# Shaping a minibinder for a DUF3806 protein

The target is a DUF3806 domain-containing protein from Gammaproteobacteria, possibly a single domain of it.

Target sequence: MIRFIAPILISLLTIQSALAEKEWPQVSDMKWTERRQLDSQREWVEDLSKEKLGQNIRQTSDDLEALQRIIHKGLIKQDQSYQLQSLGVVLGDLFVKELGLEWRIYEDEKGRSRATCAPNTQECLFPITMLSRRMEVGLMPDVNKIYSEASDMIKPHLPALPYEAKPK

The site is mostly helical, with neighboring loops and strands, and mixes nonpolar and charged side chains. A 76-residue minibinder meets it with its second and third helices and a C-terminal tail.

Starting binder sequence: SLEDEARRILADAVRDRHFPLHGGNPRPLYREFVRILRAELARRGIRLSDAAVERIAAEAALEYLEEHGYDQFERR

Computed backbone of the complex, before any changes:
Amino acid sequence: MIRFIAPILISLLTIQSALAEKEWPQVSDMKWTERRQLDSQREWVEDLSKEKLGQNIRQTSDDLEALQRIIHKGLIKQDQSYQLQSLGVVLGDLFVKELGLEWRIYEDEKGRSRATCAPNTQECLFPITMLSRRMEVGLMPDVNKIYSEASDMIKPHLPALPYEAKPK
Amino acid sequence: SLEDEARRILADAVRDRHFPLHGGNPRPLYREFVRILRAELARRGIRLSDAAVERIAAEAALEYLEEHGYDQFERR
């Protein structure tokens, strides 16, 4: 009787630990090193705009004009991928400031990306390459059009109250 | 227009073909699409400027990447 109960107890104790498979996508906070890289790229564009255009980057819609001028004047060469992507940091800052998006890390089976995401969602824009992916193949992006289209795509995913009630 | 025809020719030539995505880097795909389009236009006796060929191939390469999961609005 006791030996028969022991096999049942052993069977009850063989709980399989199912390893949770990673579910994609995952949205997480930027690490301090990723924030520092973002800040460095932003500062580089700010310095370029001030030095070459006499124009300050202010995190307002005027920055879209500054980006377009940088592109049209050919201030960054087609093979300078890192510098081309730095323009996307300034674009992403506008999504944060004007739409209340947040800089985050978006990860899926294709890898990790810097993204601006609607708060508490996995709905994101990918501003880092919005301009550079076109410029790297010799195209001249229309900055205002890209910004407007991306904004229209993400707006349905924004929270109703904090971000619809724009300051002032 | 000849550019619209060239776009269709390239789309047909790359339809149902598999191309490496290189993590979303547009340059390798762009170079391959330039090569394909030039070959197709030459075979048909169609003349377009180098700038037009390059622009058409660049647009198609970006569209291909978007169709394969490198859409700037949905994910990177």

All structures and effects described here are model predictions, untested by experiment. Every mutation is in the binder, and each mutant is built on and compared with the best design so far.

## The second helix and its partners

Q: What happens on changing proline 26 to tryptophan and arginine 27 to threonine? Pro26 rests against the target's Arg133 and Val137, while Arg27 touches target Glu136 and hydrogen-bonds to Ser81 and the Gln78 backbone.

A: The pair is predicted to diminish binding greatly and is dropped. No reliable bound arrangement emerges. Crowding by tryptophan or the loss of arginine's reach could be responsible.

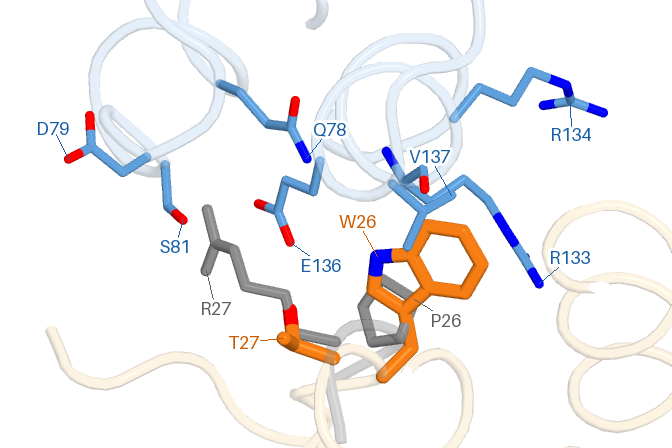
Proline 26 to tryptophan and arginine 27 to threonine, laid onto the earlier pose, with old side chains gray, new ones orange and target residues, including Ser81, Arg133 and Val137, blue. In every panel, a dashed line is a polar contact in that particular model; the description keeps to bonds found in a majority of the models.

Q: What about arginine 27 to aspartate with arginine 76 to valine? Arg27 reaches the target's Gln78, Ser81 and Glu136, and Arg76, ending the tail, lies against target Ser113 and Phe126.

A: Predicted binding diminishes, so the starting design stays. The binder sits differently, with Asp27 forming a salt bridge to target Lys31 and a hydrogen bond to target Thr33. Val76 only grazes Phe126. The new contacts apparently do not repay those lost.

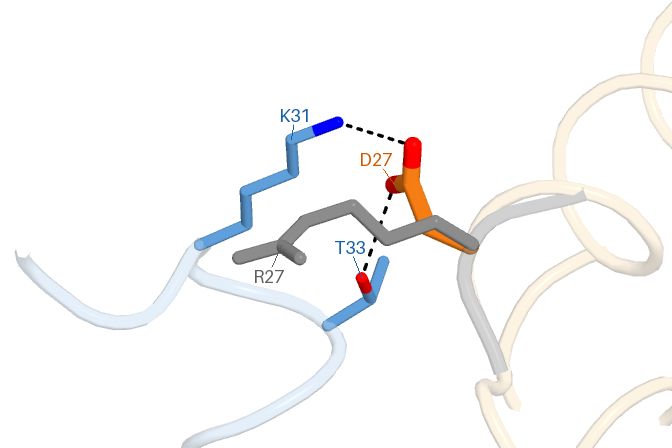
Arginine 27 to aspartate near target Lys31 and Thr33, with the old binder laid onto the new pose.

Q: How does the tail respond to glutamine 72 to phenylalanine and glutamate 74 to tryptophan? Gln72 pairs backbones with target Phe126, touches Met130 and hydrogen-bonds to Arg134. Glu74 only brushes target Cys124 and Phe126.

A: This mutant is predicted to diminish binding and is set aside. Phe72 lies against target Met130, Arg133 and Arg134, Trp74 reaches Met153, and binder Arg76 leaves Ser113. Losing the hydrogen bonds at position 72 may outweigh the added nonpolar contact.

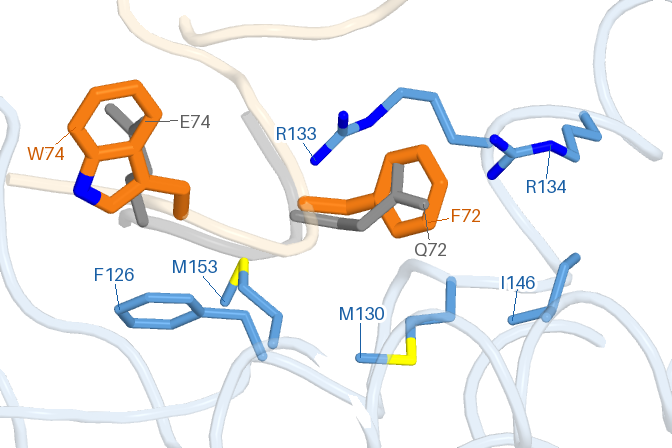
Glutamine 72 to phenylalanine and glutamate 74 to tryptophan, with target Met130, Arg134 and Met153.

Q: What follows from arginine 27 to histidine and aspartate 71 to glutamate? Arg27 bonds to target Gln78 and Ser81, while Asp71, in the tail, skims target Arg133.

A: Binding is expected to diminish, and neither mutation is kept. His27 bonds to the backbone of target Glu136, and Glu71 makes backbone hydrogen bonds with Thr129 and Arg133. The binder shifts, gaining other contacts but separating its Gln72 from Arg134 and its Phe73 from Met130, seemingly a poor trade.

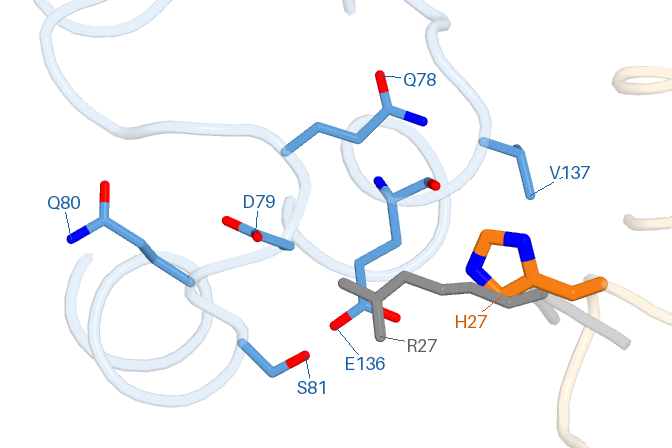
Arginine 27 to histidine, with target Gln78, Ser81 and Glu136.

Q: What if arginine 27 to histidine comes with alanine 58 to aspartate? Arg27 has the same partners as before, and Ala58, on the third helix, sits against target Val137 and Leu139.

A: Predicted binding diminishes sharply, and the mutant is discarded. It cannot be placed reliably on the target. Since His27 allows a bound pose in the previous mutant, suspicion falls on pressing a charged aspartate against two nonpolar side chains.

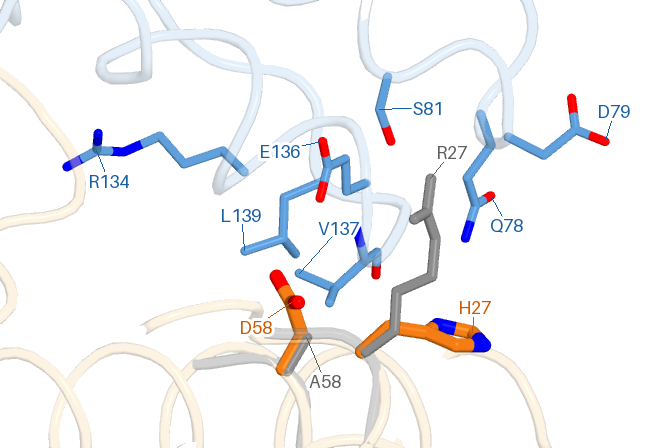
Arginine 27 to histidine and alanine 58 to aspartate, laid onto the earlier pose near target Ser81, Val137 and Leu139.

## Around the target's Val137, Arg133 and Met153

Q: What comes of tyrosine 30 to histidine and glutamate 74 to methionine? Tyr30, on the second helix, contacts target Val137, and Glu74 hardly reaches target Cys124 and Phe126.

A: Together they are predicted to boost binding, giving a new best design so far. His30 keeps the Val137 contact, and Met74 settles against target Met153. A flexible nonpolar chain plausibly suits that neighbor better than a carboxylate, though either mutation may contribute.

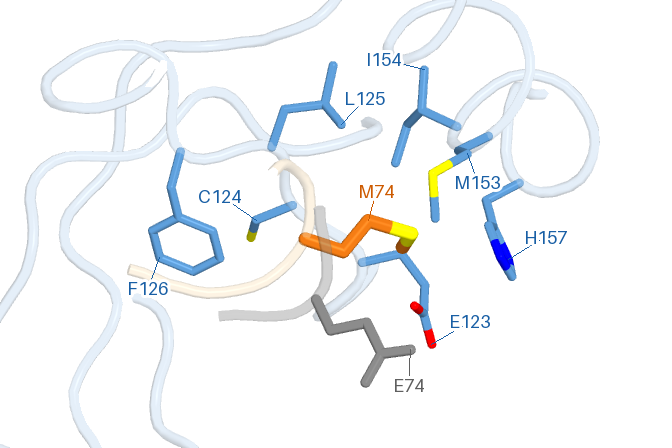
Glutamate 74 to methionine, with target Cys124, Phe126 and Met153.

Q: How about alanine 60 to leucine and glutamine 72 to glutamate? Ala60, on the third helix, has no lasting target contact, and Gln72 now touches and hydrogen-bonds to target Arg134.

A: Predicted binding is essentially unchanged, so neither is adopted. Leu60 stays out of the interface. Glu72 forms a salt bridge with target Arg133 and pairs backbones with Phe126, and the contacts do not explain why no gain follows.

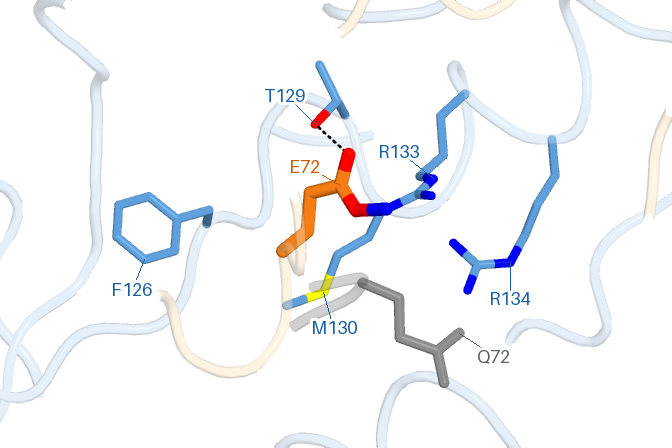
Glutamine 72 to glutamate, with target Phe126, Arg133 and Arg134.

Q: What if glutamine 72 to glutamate joins histidine 30 to phenylalanine and glutamate 66 to aspartate? Gln72 bonds to target Arg134, His30 meets Val137, and Glu66, on the third helix, grazes Arg133.

A: The trio is predicted to boost binding, and all three carry forward. Phe30 offers target Val137 a nonpolar ring. Asp66 forms a salt bridge with Arg133, and Glu72 bridges both Arg133 and Arg134, despite lying near the like-charged target Glu149. Charge pairing probably helps, but no single mutation can take the credit.

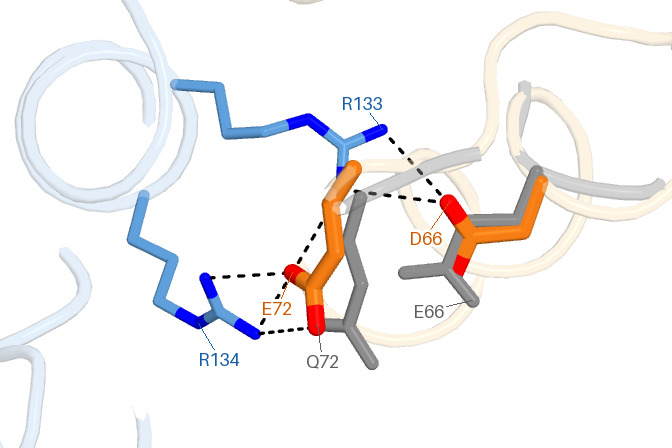
Glutamine 72 to glutamate and glutamate 66 to aspartate, with target Arg133 and Arg134.

## The tail and its surroundings

Q: What is the effect of arginine 75 to leucine and arginine 76 to lysine? Arg75 brushes target Phe126. Arg76 now forms a salt bridge with target Asp108, hydrogen-bonds to Ser113 and the Gly111 backbone, and leans on Phe126.

A: Modelled binding diminishes, so both arginines stay. Neither replacement holds a steady contact. Lysine preserves the charge but may be unable to match the hydrogen bonding of arginine's broad, flat tip.

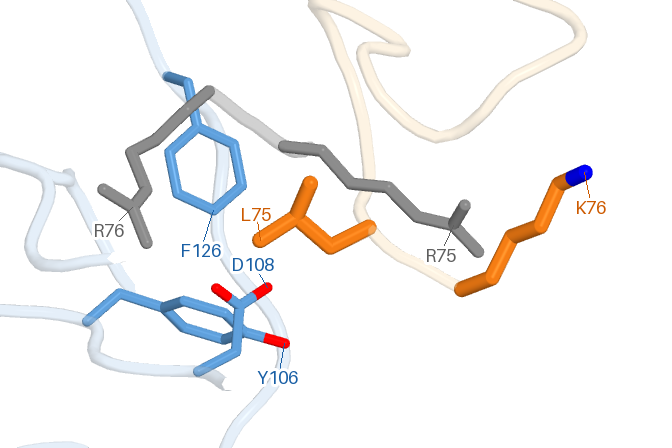
Arginine 75 to leucine and arginine 76 to lysine near target Tyr106, Asp108 and Phe126, with the old binder laid onto the new pose.

Q: How do phenylalanine 30 to tyrosine, aspartate 71 to valine and phenylalanine 73 to methionine fare? Phe30 touches target Val137, and Asp71 has no steady partner. Phe73 pairs backbones with target Phe126 and nestles among Met130, Glu149, Ala150 and Met153.

A: They are predicted to diminish binding greatly and are not kept. Tyr30 still meets Val137, Val71 makes only glancing contacts, and Met73 lies against target Leu125 and Met153. The binder's Met74 leaves Met153 and its Arg76 leaves Ser113, suggesting a costly rearrangement of the tail.

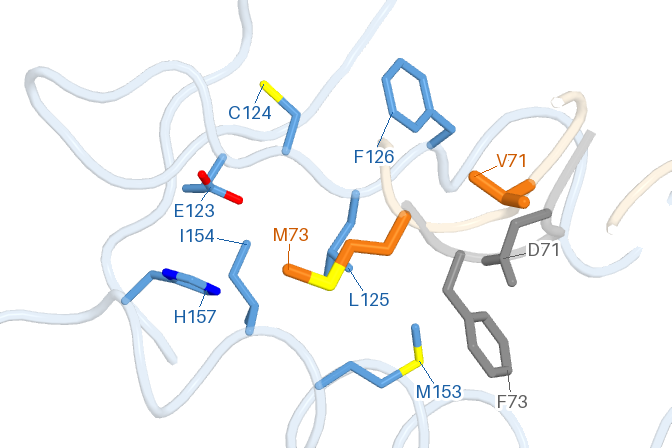
Phenylalanine 73 to methionine and aspartate 71 to valine, with target Leu125, Phe126 and Met153.

Q: What about tyrosine 70 to glutamate and methionine 74 to glutamate? Tyr70 rests on target Lys110 and makes a backbone hydrogen bond with Arg133. Met74 touches target Met153 and Ile154.

A: Binding is expected to diminish steeply, and the pair is dropped. Glu70 gains a salt bridge to Lys110 but lacks the Arg133 bond. Glu74 moves to target Ser113 and Phe126, while binder Arg76 comes off Ser113. The nonpolar patch at Met153 likely disfavors a charge.

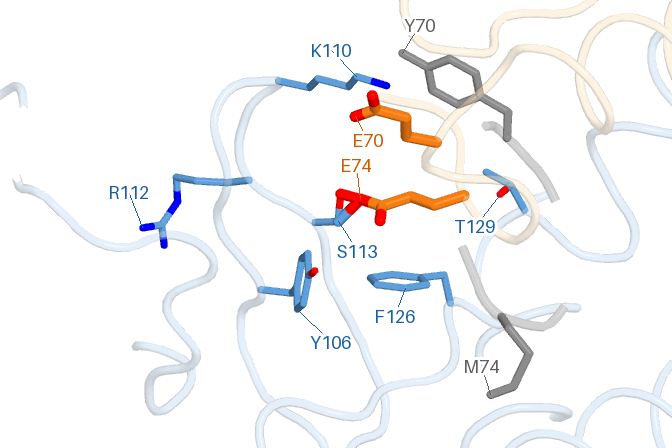
Tyrosine 70 to glutamate and methionine 74 to glutamate near target Lys110, Ser113 and Phe126, with the old binder laid onto the new pose.

Q: What results from arginine 27 to tryptophan, phenylalanine 30 to isoleucine and phenylalanine 73 to tyrosine? Arg27 bonds to target Gln78 and Ser81 and now forms a salt bridge with Glu136. Phe30 meets Val137, and Phe73 sits among Met130, Ala150 and Met153.

A: This combination is predicted to diminish binding severely and goes no further. Trp27 and Ile30 both touch target Val137, but arginine's polar bonds are gone. Tyr73 contacts only Phe126, perhaps because its hydroxyl fits poorly in the largely nonpolar patch.

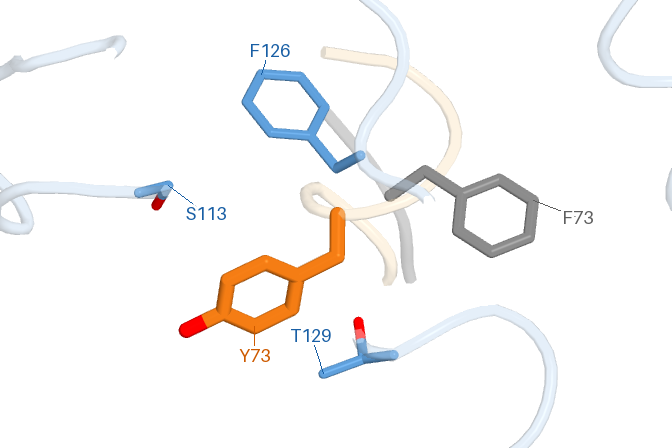
Phenylalanine 73 to tyrosine near target Ser113, Phe126 and Thr129, with the old binder laid onto the new pose.

Q: And phenylalanine 30 to glutamine with arginine 76 to valine? Phe30 covers target Val137, while Arg76 engages target Asp108, Gly111, Ser113 and Phe126.

A: Computed binding diminishes, leaving the best design so far in place. Gln30 touches Val137 and bonds to its backbone, but Val76 finds no steady partner, and binder Arg27 loses its hydrogen bonds and salt bridge. Losses in both regions probably contribute.

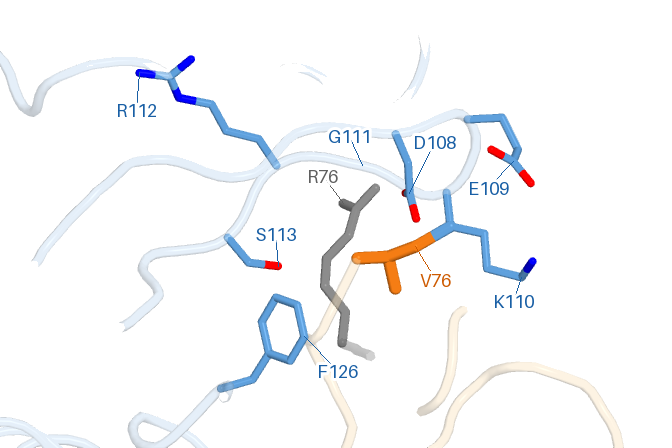
Arginine 76 to valine, with target Asp108, Gly111, Ser113 and Phe126.

Q: What happens with leucine 65 to glutamine, glycine 69 to arginine and arginine 76 to leucine? Leu65, on the third helix, skims target Arg133, Gly69 in the tail skims Lys110, and Arg76 holds its network around Asp108 and Ser113.

A: Predicted binding is greatly diminished, and none is retained. Gln65 hydrogen-bonds to Arg133, but Arg69 and Leu76 make no lasting contact. The binder shifts, pulling its Glu72 from target Arg134 and its Phe73 from Met130 and Ala150, which may explain the size of the loss.

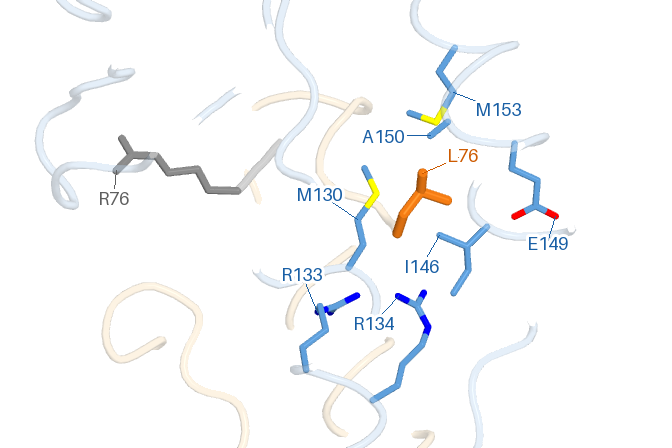
Arginine 76 to leucine, with target Met130, Arg134 and Ala150 and the old binder laid onto the new pose.

Q: What comes of asparagine 25 to aspartate and phenylalanine 73 to methionine? Asn25, just before the second helix, grazes target Glu136. Phe73 pairs backbones with target Phe126 and contacts Met130, Glu149, Ala150 and Met153.

A: The pair is predicted to boost binding, and both are kept. Met73 stays against Glu149, Ala150 and Met153, while binder Glu72 gains contacts with target Phe126 and Thr129, so the tail may sit better. Yet Asp25 lies near the like-charged Glu136, and binder Arg27 and Arg76 lose contacts, leaving the gain only partly explained.

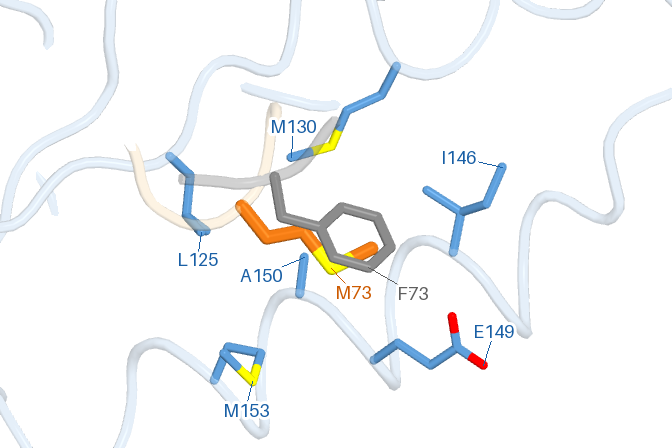
Phenylalanine 73 to methionine, with target Met130, Glu149, Ala150 and Met153.

## The whole interface

This last mutant is the best overall and is predicted to bind far better than the starting design. It carries Asp25, Phe30, Asp66, Glu72, Met73 and Met74.

Final binder sequence: SLEDEARRILADAVRDRHFPLHGGDPRPLFREFVRILRAELARRGIRLSDAAVERIAAEAALEYLDEHGYDEMMRR

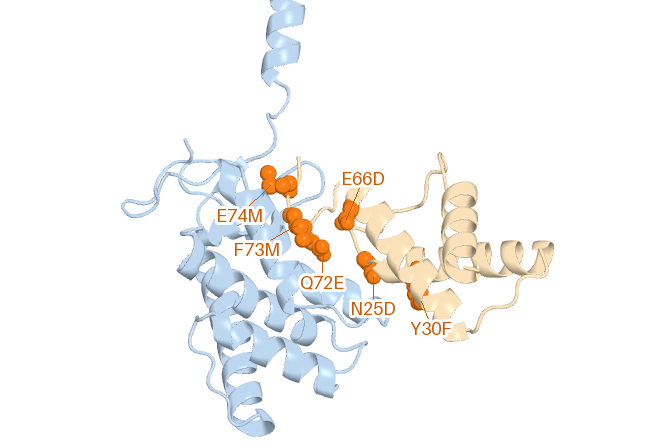
The final complex, with the target pale blue, the binder pale orange and side chains that differ from the start as orange spheres.

The predictions favor nonpolar cover for the target's Val137 and its neighbors, supplied by the binder's Pro26, Phe30, Ala58 and Leu62. Beside them, binder Arg27 reaches target Ser81, and every mutant replacing it fares worse, though always alongside other mutations.

In the tail, they favor Tyr70 against target Lys110, an acidic residue at 72 facing Arg133 and Arg134, and nonpolar chains at 73 and 74 against Met153. Context matters, since Glu72 and Met73 each appear in one mutant that improves and one that does not. Arginine is the safer choice at binder position 76, although its contacts fade in the final design.

The predictions disfavor combinations that put a charge at binder position 58 or 74, add bulk at 26, or pull residue 73 away from the target's Ala150, even when they bring new hydrogen bonds or salt bridges elsewhere.